# Designing a minibinder for a HipA-like domain

The surface this binder covers runs from a proline-bearing loop, across a hydrophobic patch, to a helix and an acidic stretch near the end of the target chain. The target is a HipA-like C-terminal domain-containing protein from Corynebacterium cystitidis, possibly just one domain of it. The 71-residue binder meets it mainly through two helices. All structures and outcomes here are computed, not measured.

Target sequence: MNWEYHALESYRLAGARVAEAQTITVGDTTVLVLQRFDRGQHGQRISFISAMTATGKRDGEAADYLDIVDAIRHISGDIEGDLEELFRRATLNVVLGNTDDHLRNHAFLSRKEHWFLSPAFDVNPNPQLHARRATSIVGAAQFPEEVHALHPLAEECGLTTLRAKQIVEEIIAAAEHWELESVEQ

Starting binder: LQEHLERFKEIIKKQLERVENSNLSDEEKAIRIQLNRNILARYEALVEMAEEHYEGVTEEEEEEEEEEEGN

Predicted starting complex, target first:
Amino acid sequence: MNWEYHALESYRLAGARVAEAQTITVGDTTVLVLQRFDRGQHGQRISFISAMTATGKRDGEAADYLDIVDAIRHISGDIEGDLEELFRRATLNVVLGNTDDHLRNHAFLSRKEHWFLSPAFDVNPNPQLHARRATSIVGAAQFPEEVHALHPLAEECGLTTLRAKQIVEEIIAAAEHWELESVEQ
Amino acid sequence: LQEHLERFKEIIKKQLERVENSNLSDEEKAIRIQLNRNILARYEALVEMAEEHYEGVTEEEEEEEEEEEGN
Repeated sequence: MNWEYHALESYRLAGARVAEAQTITVGDTTVLVLQRFDRGQHGQRISFISAMTATGKRDGEAADYLDIVDAIRHISGDIEGDLEELFRRATLNVVLGNTDDHLRNHAFLSRKEHWFLSPAFDVNPNPQLHARRATSIVGAAQFPEEVHALHPLAEECGLTTLRAKQIVEEIIAAAEHWELESVEQ
Repeated sequence: LQEHLERFKEIIKKQLERVENSNLSDEEKAIRIQLNRNILARYEALVEMAEEHYEGVTEEEEEEEEEEEGN
């Protein structure tokens, strides 16, 4: 199976909101199947906007996770829950090397006339350690500065120090169960 | 946290051995080796950040922060 499934499962094991995924076998081939999160059970449309739209940023304009924080504070029906999810997602994106996390890869879904941060999607780990991320974290866009920037991001998300500790430690512990690359011998 | 790091280092070491012993092309092996090593580097930095900022933080310390904000 491809590594996208394993990346999404790493997010799920760490407690993040993730797109539903499963594998099926067709002959000797394993195929990744993703459930759309912008459609209801019977195909009805769920309103969806990107973080680019929610922040008012344009293509090519510099973006930071703090822009997403501001968008959440303006439109979210569960500001505290969405800010906690954003921090968890940012931490996972940093550790797994998902540097192509541009604003189009962050989105909001409408539920009962309120906006909520969508499940994570389009996760693509970059093998290059020093690749610049598309959306900076409190001004940092590269390793190792972006890792240290997670601390002030947690504060900007309004997390208590204890809650930020809990989230980071959950991710650190969850990593022991990641199957980062399944390779048959 | 250091115990988690040591266990994760072992996990990455085993993954690197599996990649090296696989039937993947040399090019694919190099990419996967780089990916695994660099995930370890990021994980290690995360552990260091957590040790710097969150080691020893308890429920009592959070209560003190709330009292200070209430003043």

Each mutant carries one replacement and is compared with the parent sequence, the best design up to that point.

## Helices 2 and 3

Q: Binder E62, in helix 3, hydrogen-bonds to target T160 and lies against T160 and L162. Does E62→S enhance predicted affinity?

A: No, it is comparable. Serine keeps only the L162 contact, so the bond to T160 seems dispensable.

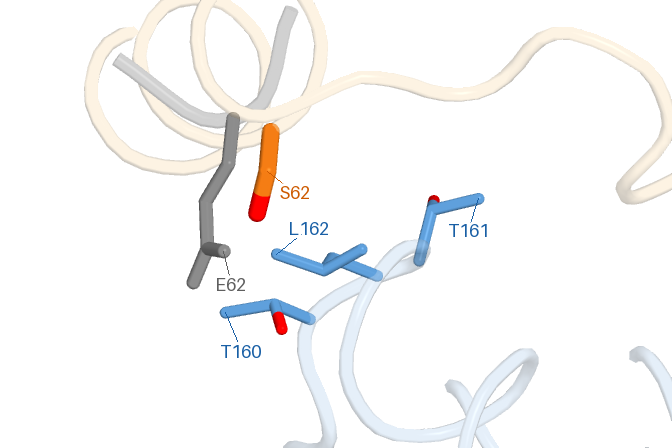
E62→S beside target T160, T161 and L162, with the old side chain gray, the new one orange and target residues blue. These views use one predicted model apiece and draw its polar contacts as dashes; the text goes by what most predictions agree on, which may be fewer bonds.

Q: Binder R42, in helix 2, touches target V95, G97, L129 and F143 and hydrogen-bonds to the backbone of N126 and Q128. Briefly, R42→I and binding?

A: It severely impairs predicted binding. The binder sits differently, with isoleucine against target V94, V95, V147 and L150. Arginine's long reach and hydrogen-bond donors probably fix the original orientation, and isoleucine offers neither.

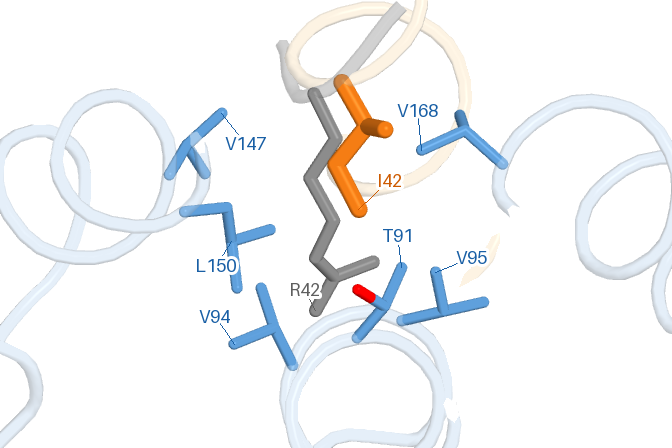
R42→I near target V94, V95, V147 and L150, with the old binder laid onto the new pose.

Q: Returning to binder E62 and its contacts with target T160 and L162, what would you expect from E62→N?

A: Expect roughly unchanged binding. Like serine, asparagine touches only L162, suggesting that this position needs neither glutamate's length nor its charge.

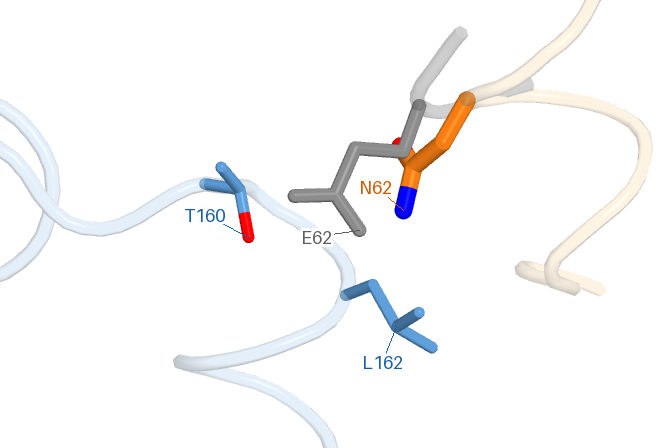
E62→N beside target T160 and L162.

Q: Binder Q34, in helix 2, rests on target P127. Does Q34→R raise predicted affinity?

A: No, it stays similar. Arginine only grazes P127, and binder R42 loses its bond to the Q128 backbone. Both changes appear tolerable.

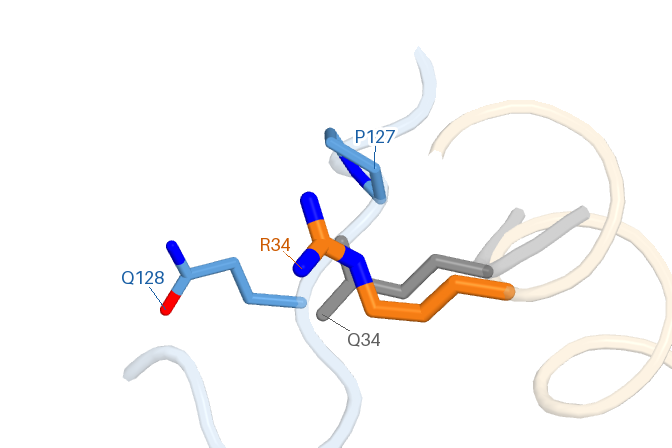
Q34→R near target P127 and Q128.

Q: Binder M49, in helix 2, brushes target V147, H148, L150, H151 and V168. What does M49→F do to binding?

A: It has no clear predicted effect. The ring settles against V147, H148, L150 and H151, while binder Y54 loses its hydrogen bond to H151. The gain and loss may offset each other.

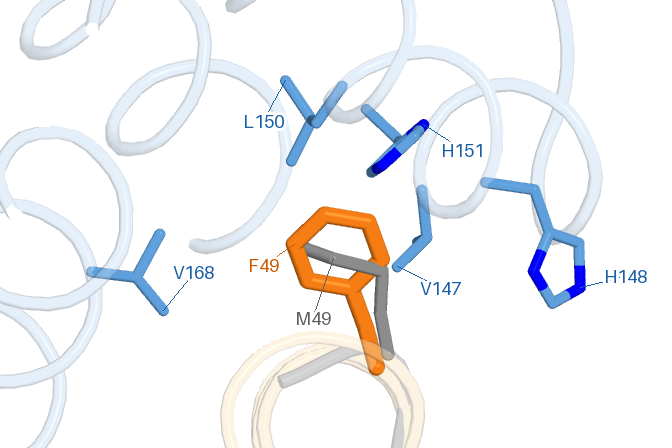
M49→F among target V147, H148, L150, H151 and V168.

## The connecting loop and the flanks of the interface

Q: Binder L24, in the loop between helices 1 and 2, leans on target V183. What would you expect from L24→R?

A: Expect stronger binding, probably, and this mutant becomes the parent sequence. Arginine barely reaches target E181 and Q185. However, binder Q15 now packs against E181, and binder R18 bonds to the E181 backbone and takes over the V183 contact. The benefit may come from removing leucine and letting these neighbours settle.

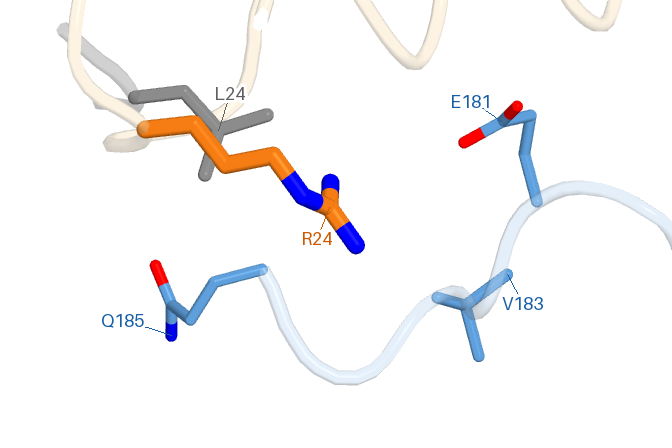
L24→R near target E181, V183 and Q185.

Q: Binder Y54, late in helix 2, hydrogen-bonds to target H151 and lies across T161, A164, K165 and V168. Does Y54→L enhance predicted affinity?

A: No, it is diminished. Leucine keeps the nonpolar contacts but cannot bond to H151, and binder R18, L35 and L46 each lose a contact. Since M49→F shed the same bond without a net cost, the broad ring may matter as well as its hydroxyl.

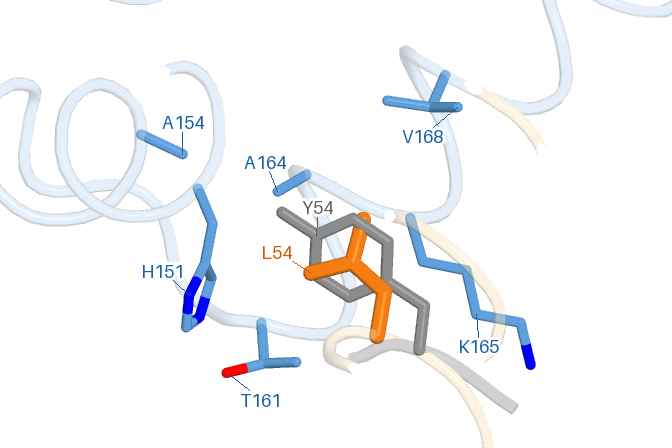
Y54→L among target H151, T161, A164, K165 and V168.

Q: Binder N38, in helix 2, hydrogen-bonds to the backbone of target P127 and touches L129. In brief, N38→Q and binding?

A: Little effect is predicted. Glutamine bonds to the backbone of target L96 and N126 and touches P127 and L129. Binder R42 switches its backbone partners from N126 and Q128 to V94 and L129, coming close to the like-charged target R133. One hydrogen-bond network seems to substitute for another.

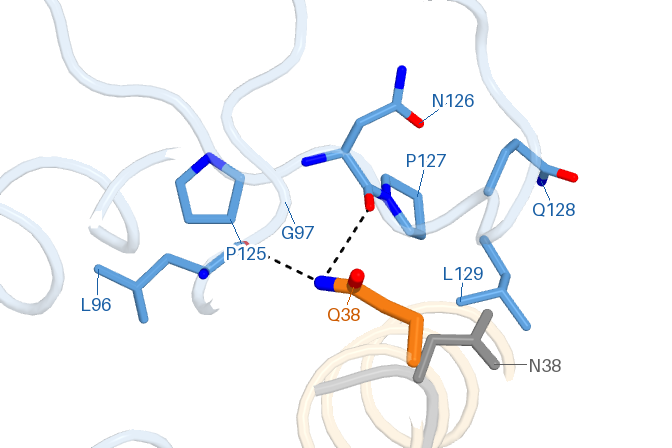
N38→Q beside target L96, N126, P127 and L129.

Q: Binder V19, in helix 1, sits against target E181. How would you expect V19→Q to fare?

A: Expect weaker binding, likely. Glutamine still touches E181, but binder R18 and N36 lose their hydrogen bonds to that residue, and binder I39 leaves target L96. A longer, polar side chain may disturb the arrangement around E181.

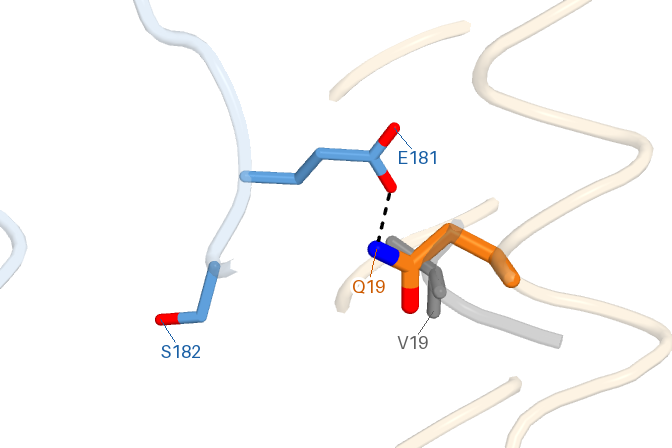
V19→Q beside target E181 and S182.

Q: Binder A41, in helix 2, contacts target L129. Does the A41→V mutant show higher predicted affinity?

A: No, it is comparable. Valine reaches F143 as well as L129, while binder L46 loses touch with target V147. There appears to be room for the extra bulk but no reward.

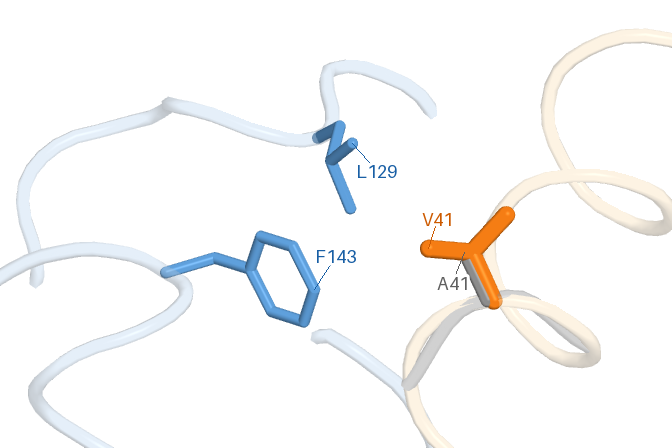
A41→V against target L129 and F143.

Q: Binder N38 again, with its bond to the target P127 backbone and its contact with L129: what does N38→D do?

A: It impairs predicted binding. Aspartate bonds to the L129 backbone instead, and binder R32, Q34 and I39 lose contacts with target W3, P127 and L96, respectively. Asparagine and glutamine can donate hydrogen bonds to backbone carbonyls, whereas charged aspartate cannot, which probably explains the difference.

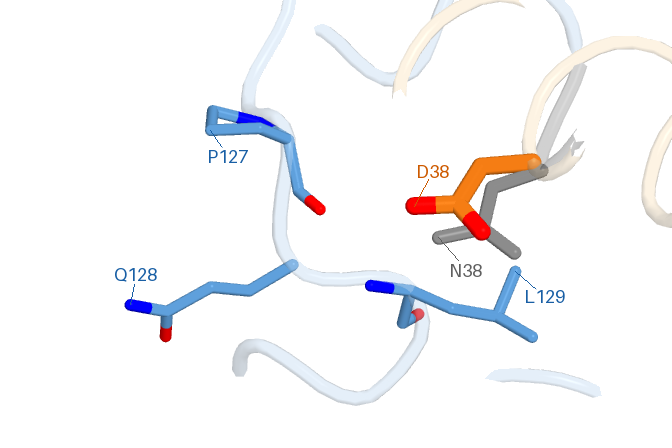
N38→D near target P127, Q128 and L129.

Q: Binder E61, in helix 3, has no lasting contact with the target. What would you expect from E61→D?

A: Expect much the same binding. Aspartate keeps the charge and likewise stays clear of the target.

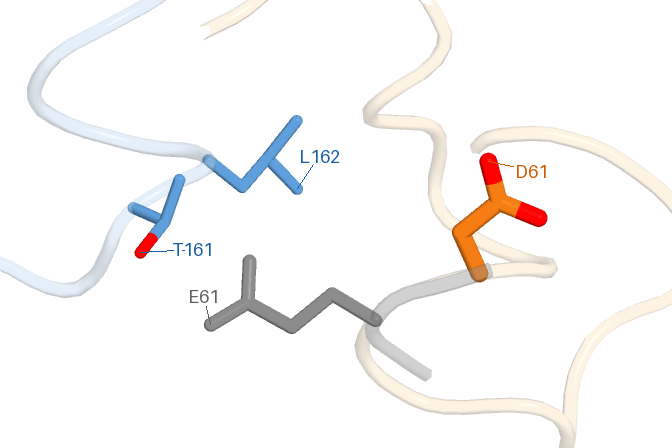
E61→D with target T161 and L162.

## The binder's N-terminal end

Q: Binder L1 rests on target E169 and I172. Does L1→K enhance predicted affinity?

A: Yes, it does, and the parent sequence now carries both K1 and R24. Lysine makes no stable contact. Binder H4 loses its hydrogen bond to target E176, R7 its packing there, and L46 its contact with V147. These changes do not explain the gain.

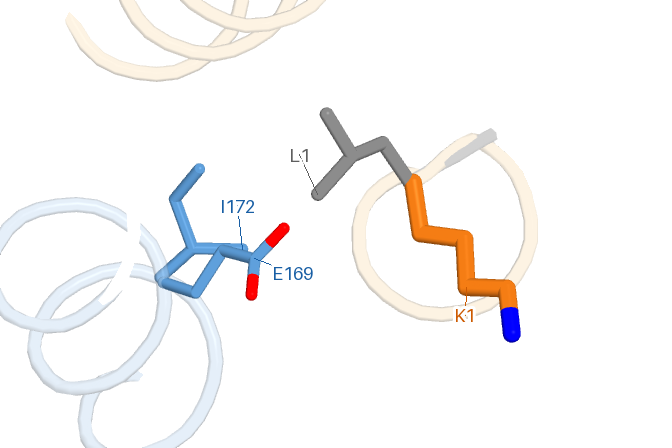
L1→K near target E169 and I172.

Q: Binder R7, in helix 1, forms a salt bridge with target E176. Briefly, R7→N and binding?

A: No real effect is predicted. Asparagine and binder H4 both touch E176 and hydrogen-bond to it, so neutral partners apparently can stand in for the charge pair.

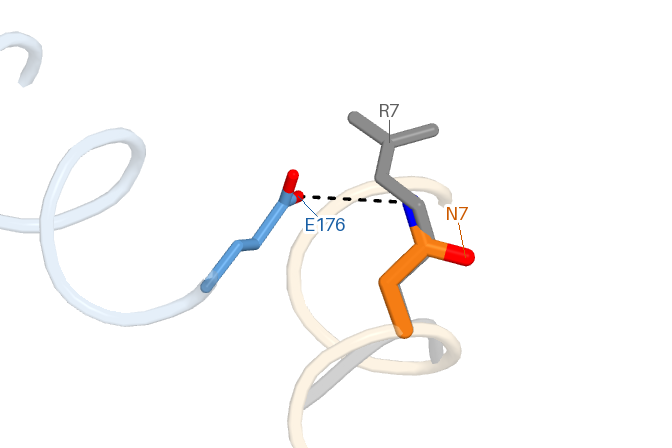
R7→N beside target E176.

## Helix 2 and the loop before it

Q: Binder L35, in helix 2, nestles against target W3, P125 and P127. What would you expect from L35→A?

A: Expect binding to weaken. Alanine only skims P127, binder I31 and Q34 also lose that proline, and binder R18 loses its salt bridge to target E179. Leucine's bulk probably fills this nonpolar site and steadies the surrounding contacts.

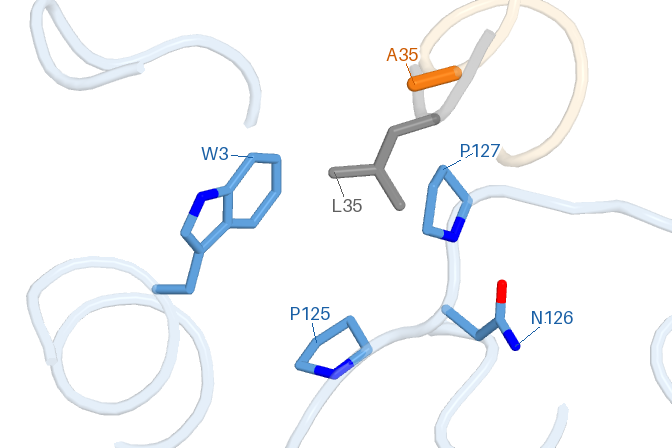
L35→A near target W3, P125 and P127.

Q: Binder R42 still lies against target V95, G97, L129 and F143, bonded to the N126 and Q128 backbone. Does R42→F enhance predicted affinity?

A: No, it is greatly diminished. The pose changes, putting the ring against target T91, V94, V95, V147, L150 and V168. As with isoleucine, hydrophobic contact seems unable to replace arginine's bonds to the backbone.

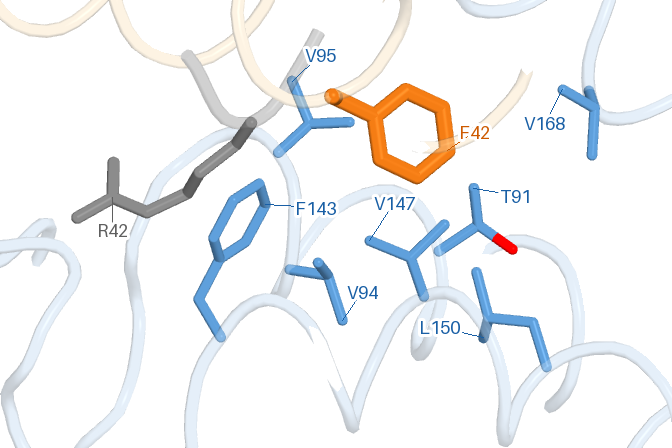
R42→F near target T91, V94, V95, V147, L150 and V168, with the binder's old side chain alongside.

Q: Binder H53, in helix 2, touches target H151. In short, H53→R and binding?

A: Predicted binding holds steady. Arginine makes the same contact, so a ring does not appear necessary here.

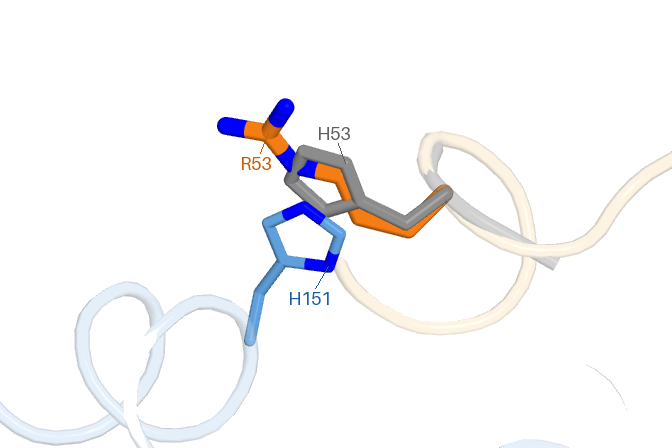
H53→R beside target H151.

Q: Binder R24, in the connecting loop, only grazes target M1, E181 and Q185. What would you expect from R24→A?

A: Expect roughly unchanged binding, and the parent sequence keeps R24. Alanine has no persistent contact, which suggests that the earlier gain owes more to losing leucine than to adding a positive charge.

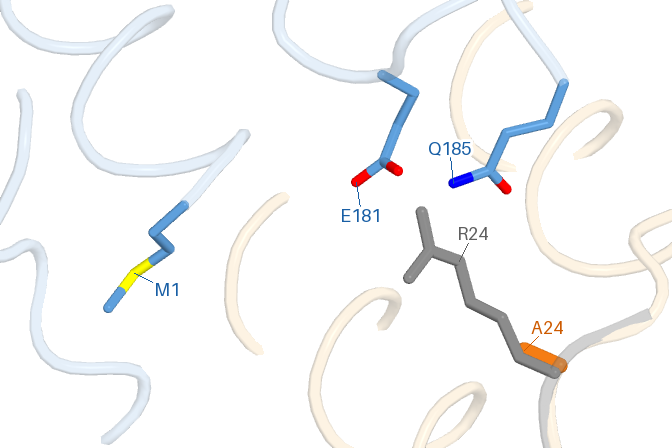
R24→A near target M1, E181 and Q185.

## The whole interface

The best design carries L1→K and L24→R. It is predicted to bind far better than the starting binder, with a confidently modelled interface.

Final binder: KQEHLERFKEIIKKQLERVENSNRSDEEKAIRIQLNRNILARYEALVEMAEEHYEGVTEEEEEEEEEEEGN

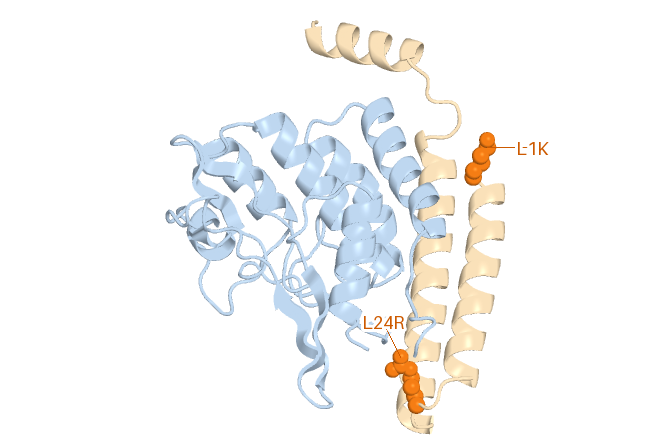
The final complex, with the target pale blue, the binder pale orange and the side chains that differ from the start as orange spheres.

The predictions favor arginine at binder position 42, reaching the backbone of the target loop around N126 and Q128. Beside it, they favor a neutral amide at 38 and a bulky nonpolar residue such as leucine at 35, against target W3, P125 and P127. On the flanks, they prefer tyrosine at 54, by target H151 and V168, and compact valine at 19, by target E181. Binder F8, I39, Y43 and L46 also line the modelled interface but are not varied.

Binder positions 1 and 24 do better without leucine, with lysine at 1 and arginine or alanine at 24. Positions 7, 34, 41, 49, 53, 61 and 62 tolerate the replacements tried. The predictions argue against aspartate at 38, alanine at 35, leucine at 54, glutamine at 19 and, above all, a hydrophobic side chain at 42.